# Shaping a minibinder against a 3-keto-5-aminohexanoate cleavage protein

Our target was a 3-keto-5-aminohexanoate cleavage protein from Alphaproteobacteria. The site was a mostly helical surface near the end of the supplied chain, where a hydrophobic patch lay among positively charged side chains.

The target sequence: MTTPSLPRLMIAPNGPRLSKLDHPALPISLDEIIATAQACHAEGADGLHLHLRSERGGHLLDTGLYREALAELHLKIPEIQIQITTESAGLYGPVHQMSVALGVGHKLVMVPLREMLVDNDDRAARAFYETCAERGIAIQHSLYEPSELDLLKELLPQKRFYSQSLQLLYVLGSHTGRVGNKSELSRFVIRASQLGMAPDWGVCSFGVNETRCLTIAHRAGGKLRVGFENNIRHRGGAIARDNADRVAEVIAHAMRQPFPA

The starting binder, 83 residues long: MEADIRDILIFATLLLDQFVDDDVDLTDERREIFDDFLREKGYDDPDRRISFKEMRDLFREFYERYPDLFDDEEFEDFLDLLR

This is the structural model for those sequences.
């Protein structure tokens, strides 16, 4: 089974934590997510990182709701590549996260590595990753520290760990207020090289340095994820009008001058 | 543990490419200087491979030739990542 490459520029329009009090243009309803994805695609985004929310704005991981959302998104925006989250956001355990990843029947799934490693028992995680591989489910492993690359090496067969189709997301900064920076990106990229890896890797960055970090990531050969899940501000500090406004800044500043071959 | 020209260029991006008060031209100038340095040293061969030790020595030689391009602490922090 052929694993599609990561999108060049994925929009992450809402995540699990912000509300319309944080930004009035934060999409919460599925209709708002669809309209946001359409606007971001028109600006140049080719992927959508999907988080569903309840009517009251809470994070939801529900197999049936994801199936319904995907059907509508595929109808309304057939040209965009959709990835679903399995992030816990402190509300779900790994058994439920794995159940959603396997049960939705979607081939592009993001899974936080650290949330799969519970209480020194990695047997369930290993079985889960093998089942995903058997079913052709492409996991993008989200990583929050460079040392998680070493952990991933212990969890995957060598053939998958060293594959160019291994998909990673390097998360810079944190939702608790640490602003992403170039040093964090350097640690991930250099560690992966030291391990002899050649992954299909992308970056997201919390806080006001998002465009700066994405610019450097793009020039270093990485794929980009931008959006209100991680940051609502432009590089100069002004609050962006909406997610499409963030996409436009990244296109204009980060992707205009690719790294020379 | 070996690297190639692609790794050198990526790591150069990690060292040299930054937004400095929105001035992309300063970053491009540093890259031109580094690219000329690489050509001088023979690192334009895509088949050439080097160790991480050789890479650290290459970046240190570049720093010693152009010390005014860098903050000393930032450069040493970068080298520490290359072990």
């Amino acid at each position: 089974m052929t694993t599609p490459s990561l999108p060049r520029l994925m929009i992450a329009p809402n995540g699990p934590r912000l509300s319309k009090l944080d930004h009035p243009a934060l999409p919460i309803s599925l209709d708002e997510i669809i309209a946001t994805a359409q606007a971001c695609h028109a600006e140049g985004a080719d992927g959508l990182h999907l988080h569903l929310r309840s009517e009251r704005g809470g994070h939801l991981l529900d197999t049936g709701l994801y199936r319904e959302a995907l059907a509508e998104l595929h109808l309304k925006i057939p040209e965009i590549q959709i990835q679903i989250t399995t992030e816990s956001a402190g509300l779900y355990g790994p058994v439920h996260q794995m159940s959603v990843a396997l049960g939705v029947g979607h081939k592009l799934v993001m899974v936080p590595l650290r949330e799969m490693l519970v209480d020194n028992d990695d047997r369930a995680a290993r079985a889960f990753y093998e089942t995903c591989a058997e079913r052709g489910i492409a996991i993008q492993h989200s990583l929050y520290e460079p040392s998680e690359l070493d952990l991933l090496k212990e969890l995957l067969p060598q053939k998958r760990f060293y594959s160019q189709s291994l998909q990673l997301l390097y998360v810079l900064g944190s939702h608790t207020g640490r602003v992403g920076n170039k040093s964090e990106l350097s640690r991930f990229v250099i560690r992966a090289s030291q391990l002899g890896m050649a992954p299909d890797w992308g970056v997201c960055s919390f806080g006001v340095n998002e465009t700066r970090c994405l610019t450097i990531a793009h020039r270093a050969g990485g794929k980009l994820r931008v959006g209100f899940e991680n940051n609502i501000r432009h590089r100069g500090g002004a609050i962006a009008r909406d997610n499409a406004d963030r996409v436009a800044e990244v296109i204009a500043h980060a992707m205009r001058q690719p790294f020379p071959a | 543990m070996e690297a190639d020209i692609r790794d050198i260029l990526i790591f150069a991006t990690l060292l040299l490419d930054q937004f400095v008060d929105d001035d992309v031209d300063l970053t491009d100038e540093r890259r031109e200087i580094f690219d000329d340095f690489l050509r001088e040293k023979g690192y334009d061969d895509p088949d050439r491979r080097i160790s991480f030790k050789e890479m650290r020595d290459l970046f240190r030689e570049f720093y010693e030739r152009y010390p005014d391009l860098f903050d000393d602490e930032e450069f040493e922090d970068f080298l520490d990542l290359l072990r």

Every structure here was computed, and every verdict on binding came from a predicted interface score, with nothing measured.

At the outset, the binder's first helix lay across the site, with its Leu14 against the target's Leu185, Ser186 and Val189. In each round, a script made substitutions in the best design so far, which we will call the reference.

## The binder's tail and second helix

Round one put tryptophan in place of Arg83, the binder's terminal residue, which only grazed the target's Gln194. Predicted affinity fell. The indole made no better contact, and although binder Asp7 gained a hydrogen bond to target Ser193, binder Leu14 left target Leu185. The extra bulk apparently found nothing to fill.

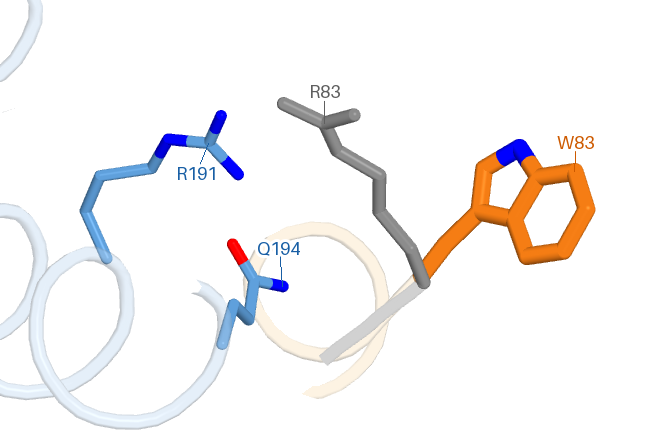
Tryptophan in place of Arg83 near target Arg191 and Gln194, with the old side chain gray, the new one orange and target residues blue. These views use one predicted model apiece and draw its polar contacts as dashes; only those that persist from model to model count as bonds in the text.

Round two tried alanine in place of Thr27 and tyrosine in place of Ile33, both in the second helix and neither in steady contact with the target. The pair was predicted to strengthen binding and became the reference. Ala27 brushed target Arg219, while Tyr33 stayed clear. Binder Val24 now rested on target Arg256, and binder Ile10 left target Ala220. The helix may have settled differently, but we could credit neither substitution alone.

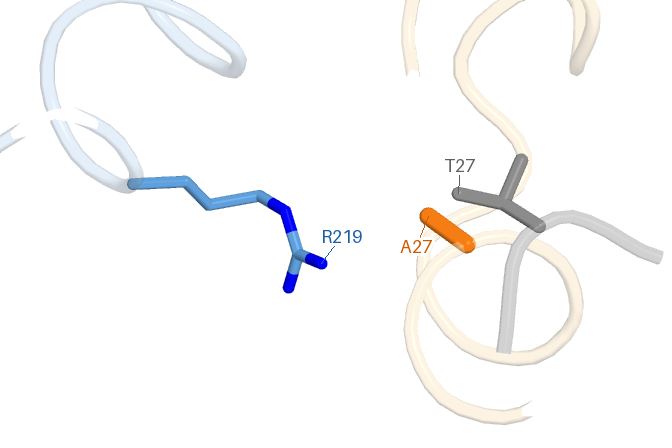
Alanine in place of Thr27, beside target Arg219.

Round three brought glutamate in place of Asp28, which formed salt bridges with target Arg219 and Arg256, and valine in place of Leu82, which lay against target Ile190. The modelled interaction got weaker. Glu28 held no steady contact, Val82 scarcely reached Ile190, and binder Val24 lost Arg256. Both substitutions preserved chemical character, so side-chain length probably mattered at one position or both.

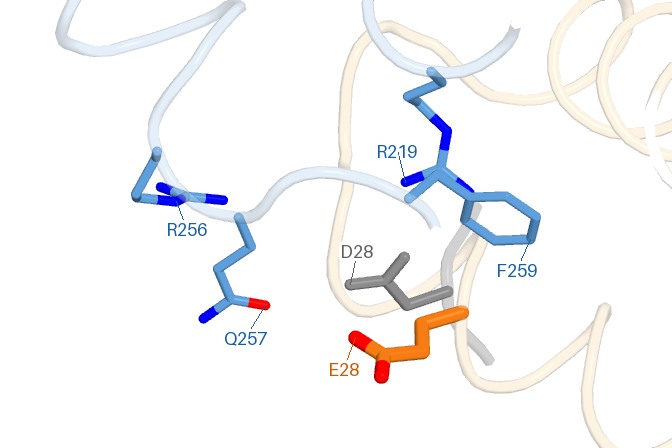
Glutamate in place of Asp28, with target Arg219, Arg256, Gln257 and Phe259.

## The first helix and its neighbours

In round four we had valine in place of Phe11, whose ring covered target Ile190 and Ser193, and glutamate in place of Asp22, a loop residue paired with target Arg212 and Arg235. The combination was predicted to be neutral, and the reference stood. Val11 made only a glancing contact with Ile190, but binder Leu14 moved against that residue, perhaps compensating. Glu22 kept both salt bridges.

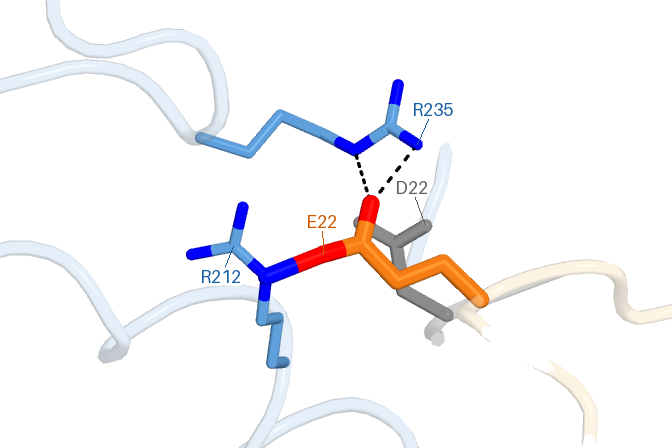
Glutamate in place of Asp22, near target Arg212 and Arg235.

Round five placed threonine in place of Asp7, which lightly touched target Ser193, and aspartate in place of Leu82, the neighbour of target Ile190. Predicted affinity fell sharply, and the binder could not be positioned reliably. There were therefore no new contacts to read. A carboxylate against a hydrocarbon side chain would be costly to strip of water, which made Asp82 a plausible cause, though Thr7 could have contributed.

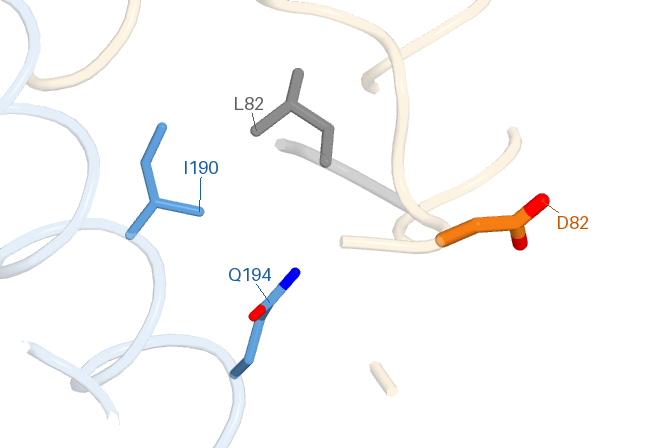
Aspartate in place of Leu82, overlaid on the earlier design's pose near target Ile190 and Gln194.

Round six combined asparagine in place of Asp17 with tyrosine in place of Arg56. Asp17 had a salt bridge to target Arg219, a backbone hydrogen bond to Lys182 and contact with Ile216, whereas Arg56, in the third helix, had no steady partner. The variant was inferior by the score. Asn17 kept Lys182 and Ile216 but, being uncharged, lost the salt bridge, a likely cost. Tyr56 stayed off the target, and binder Arg83 lost a backbone hydrogen bond to target Gln194.

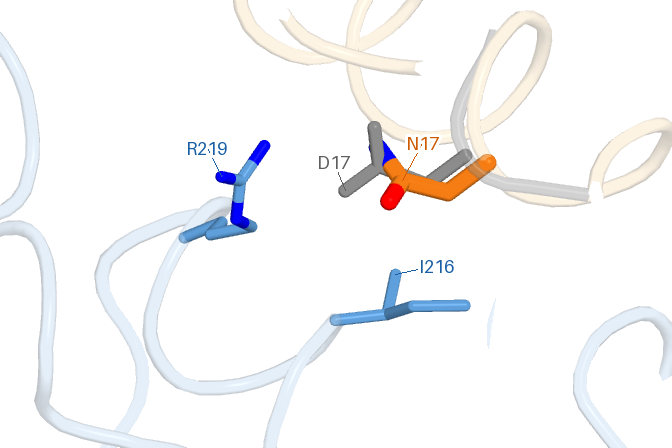
Asparagine in place of Asp17, with target Ile216 and Arg219.

Round seven again used tyrosine in place of Arg56, now with leucine in place of Gln18, which skimmed target Lys182 and Ser186. This was predicted to be strongly deleterious. Leu18 only grazed Lys182 and Ser183. Binder Met1 and Arg83 both lost target Gln194, and binder Val24 shifted from target Arg256 to Gln257. Tyr56 again made no steady contact, but its presence in both setbacks suggested an indirect effect.

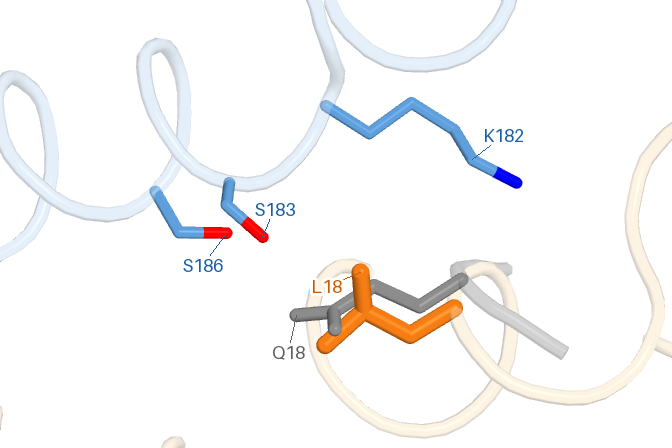
Leucine in place of Gln18, near target Lys182, Ser183 and Ser186.

## The surface around target Ile190

Round eight introduced methionine in place of Phe52, which sat on target Ser193 and Gln194, and methionine in place of Leu82, on Ile190. Predicted affinity hardly moved, so the reference stayed. Met82 preserved the Ile190 contact, as a long hydrophobic side chain might. Met52 retained just a light touch on Gln194, while binder Met1 reached Ser193, possibly offsetting the loss.

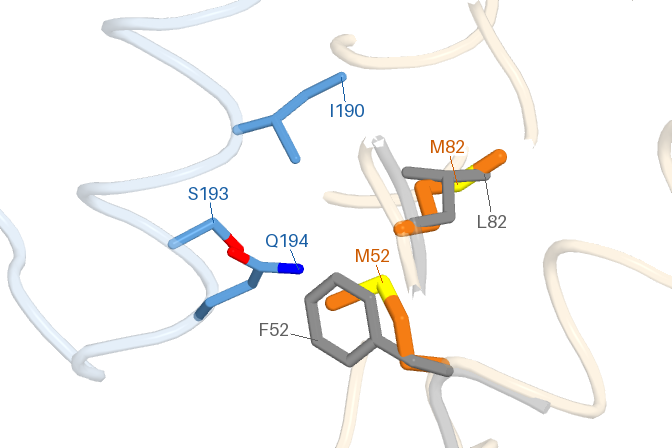
Methionine in place of both Leu82 and Phe52, around target Ile190, Ser193 and Gln194.

Round nine tested lysine in place of Arg31, which had no steady target contact, and tryptophan in place of Phe52, over target Ser193 and Gln194. The modelled interaction got stronger, and both were carried forward. Lys31 remained off the target, while Trp52 kept the old partners and reached Ile190 as well. The broader ring offered the simplest explanation, although this round did not isolate it.

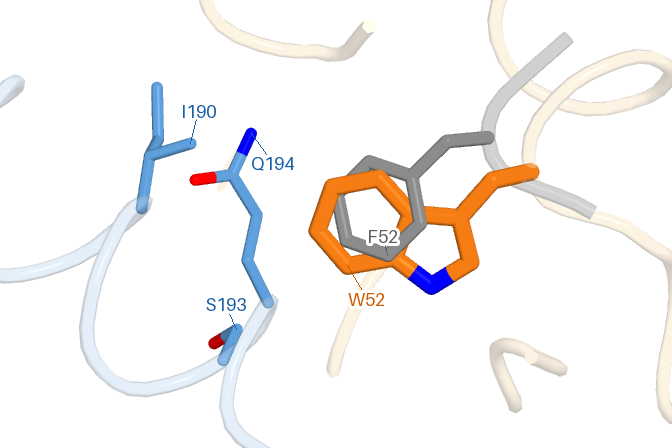
Tryptophan in place of Phe52, with target Ile190, Ser193 and Gln194.

Round ten paired proline in place of Val24, which leaned on target Arg256, with phenylalanine in place of Trp52, which spanned target Ile190, Ser193 and Gln194. Together they were predicted to weaken binding greatly. Phe52 gave up Ile190, and Pro24 had no steady contact. Binder Asp25 also lost its salt bridge to Arg256, and binder Asp22 no longer lay against target Arg212. Proline restricts the backbone and may have displaced this acidic stretch.

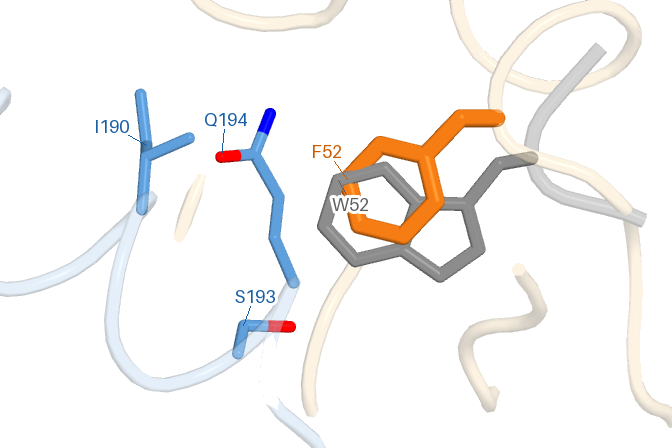
Phenylalanine in place of Trp52, beside target Ile190, Ser193 and Gln194.

Round eleven altered two aromatic residues that shared target Ile190 and Ser193, with valine in place of Phe11 and histidine in place of Trp52. The result was inferior by the score. Val11 kept Ile190 but lost Ser193. His52 hydrogen-bonded to Ser193 and retained Gln194, but fell short of Ile190. A new polar bond apparently could not make up for shrinking both side chains.

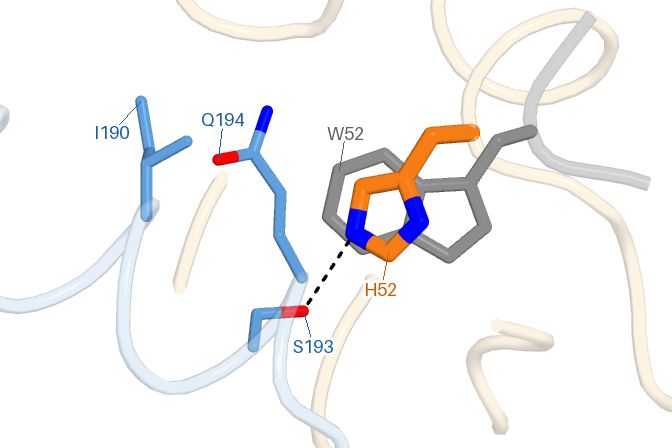
Histidine in place of Trp52, near target Ile190, Ser193 and Gln194.

## The binder's loops

Round twelve made a single substitution, tryptophan in place of Leu69, a loop residue without steady target contact. Predicted affinity rose, and this became the reference. Trp69 did not engage the target either. Elsewhere, binder Asp17 and Asp21 gained backbone hydrogen bonds to target Lys182, and binder Met1 left target Gln194. The benefit belonged to this substitution, but the contacts did not show how it arose.

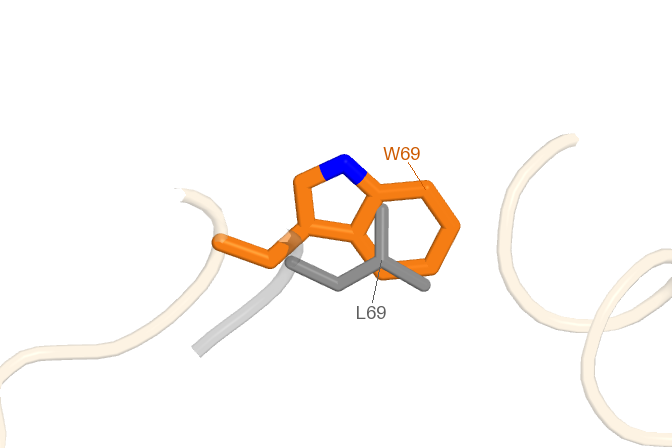
Tryptophan in place of Leu69, with no target residue near enough to draw.

Round thirteen examined glutamate in place of Asp22 on its own. The aspartate lay against target Arg212 and Arg235 and formed a salt bridge with the latter. The substitution was predicted to be deleterious. Glu22 paired with both arginines, yet binder Asp21 lost its own salt bridge to Arg212, and the Lys182 backbone bonds from Asp17 and Asp21 disappeared. The longer side chain seemed to compete with its neighbour, a cost that may have been absent or masked in round four's different background.

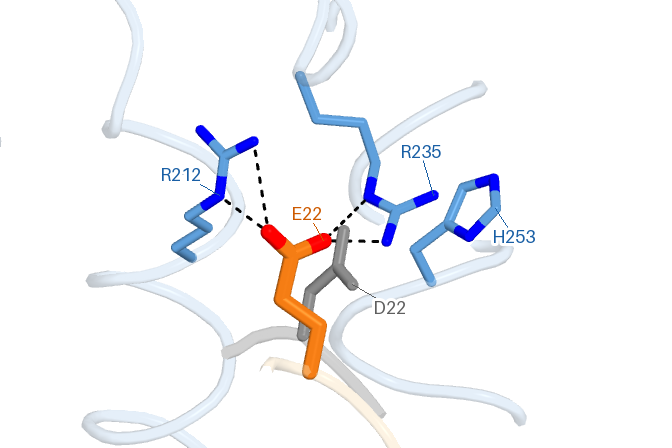
Glutamate in place of Asp22, with target Arg212, Arg235 and His253.

## Contacts at target Lys182 and Ser193

Round fourteen joined leucine in place of Gln18, still only skimming target Lys182 and Ser186, with phenylalanine in place of Trp52, which covered target Ile190, Ser193 and Gln194. The pair was predicted to be neutral and was not kept. Leu18 now settled against Lys182, while Phe52 again surrendered Ile190, so a gain and a loss may have cancelled. This also pointed toward Pro24 as the main problem in round ten.

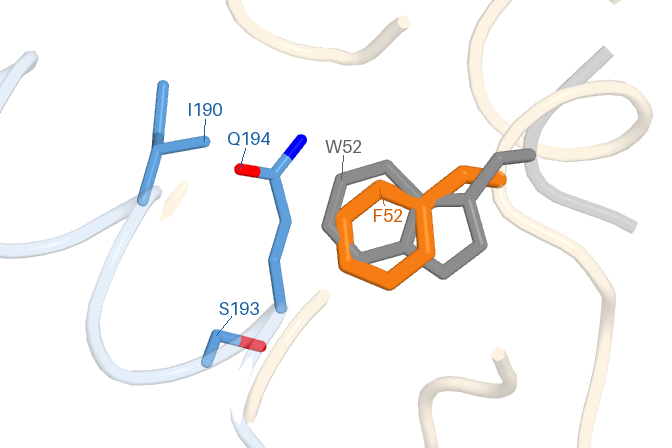
Phenylalanine in place of Trp52, facing target Ile190, Ser193 and Gln194.

Round fifteen took glutamate in place of Asp7, by now hydrogen-bonded to target Ser193, and leucine in place of Gln18, with its slight Lys182 and Ser186 contacts. This design was superior by the score and became the reference. Glu7 kept the hydrogen bond, Leu18 lay against Lys182, and binder Met1 regained target Gln194. Lysine's hydrocarbon stem can suit a leucine, though we could not separate that benefit from Glu7's. Round seven's decline may thus have reflected Tyr56 or the earlier background.

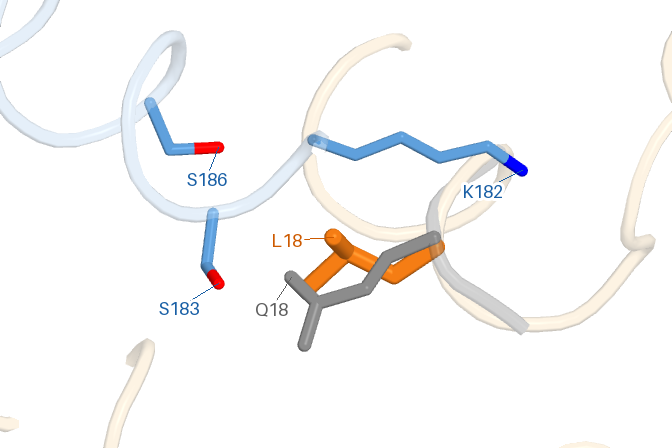
Leucine in place of Gln18, alongside target Lys182, Ser183 and Ser186.

Round sixteen set glycine in place of Asp17, which engaged target Lys182, Ile216 and Arg219, and threonine in place of Leu18, on Lys182. The modelled interaction got weaker, and the reference was retained. Gly17 kept only the backbone bond to Lys182, while Thr18 just brushed Lys182 and Ser186. Binder Leu14 also lost target Ile216, and binder Asp22 lost a backbone bond to target His253. As in round six, the missing charge probably mattered, here compounded by reduced packing.

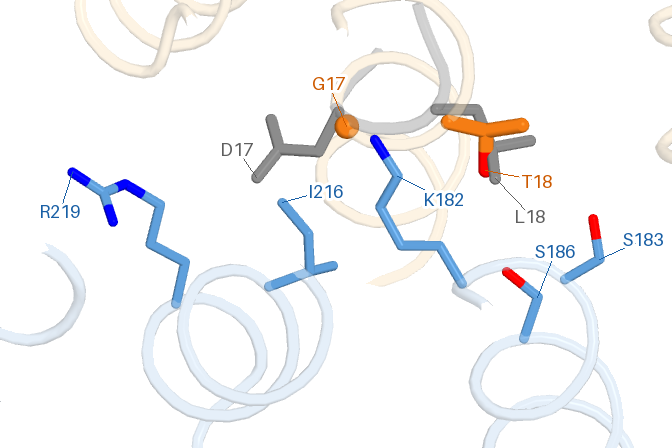
Glycine in place of Asp17 and threonine in place of Leu18, with target Lys182, Ser183, Ser186, Ile216 and Arg219.

## What the target asked of a binder

The best design came from round fifteen and carried Glu7, Leu18, Ala27, Lys31, Tyr33, Trp52 and Trp69. It was far superior to the start by the score, with a confidently predicted interface.

Its sequence: MEADIREILIFATLLLDLFVDDDVDLADERKEYFDDFLREKGYDDPDRRISWKEMRDLFREFYERYPDWFDDEEFEDFLDLLR

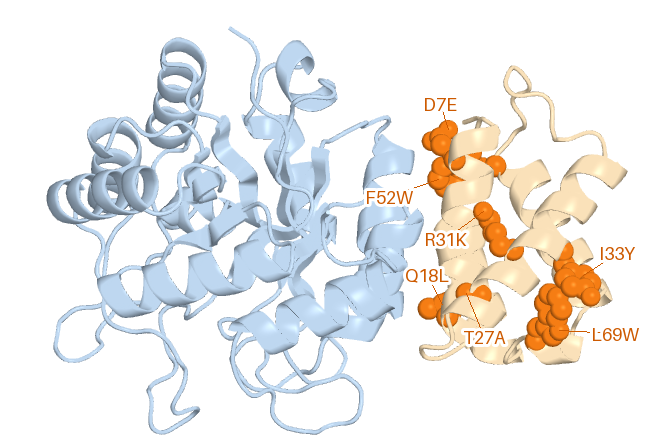
The whole final complex, with the target pale blue, the binder pale orange and side chains differing from the start as orange spheres.

The predictions favored generous hydrophobic cover around target Ile190, supplied by binder Phe11, Trp52, Phe78, Leu81 and Leu82, with methionine apparently tolerated at 82. Binder Leu14, never varied, covered target Leu185, Val189 and Ile216. The best design also set a leucine at 18 against target Lys182 and an acid at 7 toward target Ser193.

For the target's arginines, the predictions favored short acidic side chains: binder Asp17 for Arg219, Asp22 for Arg212 and Arg235, and Asp28 for Arg219 and Arg256, supported by Asp21 and Asp25. Away from the interface, they favored tryptophan at 69.

They argued against lengthening Asp22 and against tryptophan at 83. With less certainty, because the evidence came from paired substitutions, they also disfavored lengthening Asp28, removing the charge at 17, proline at 24, tyrosine at 56, a short or charged residue at 82, and shrinking the rings at 11 and 52 together.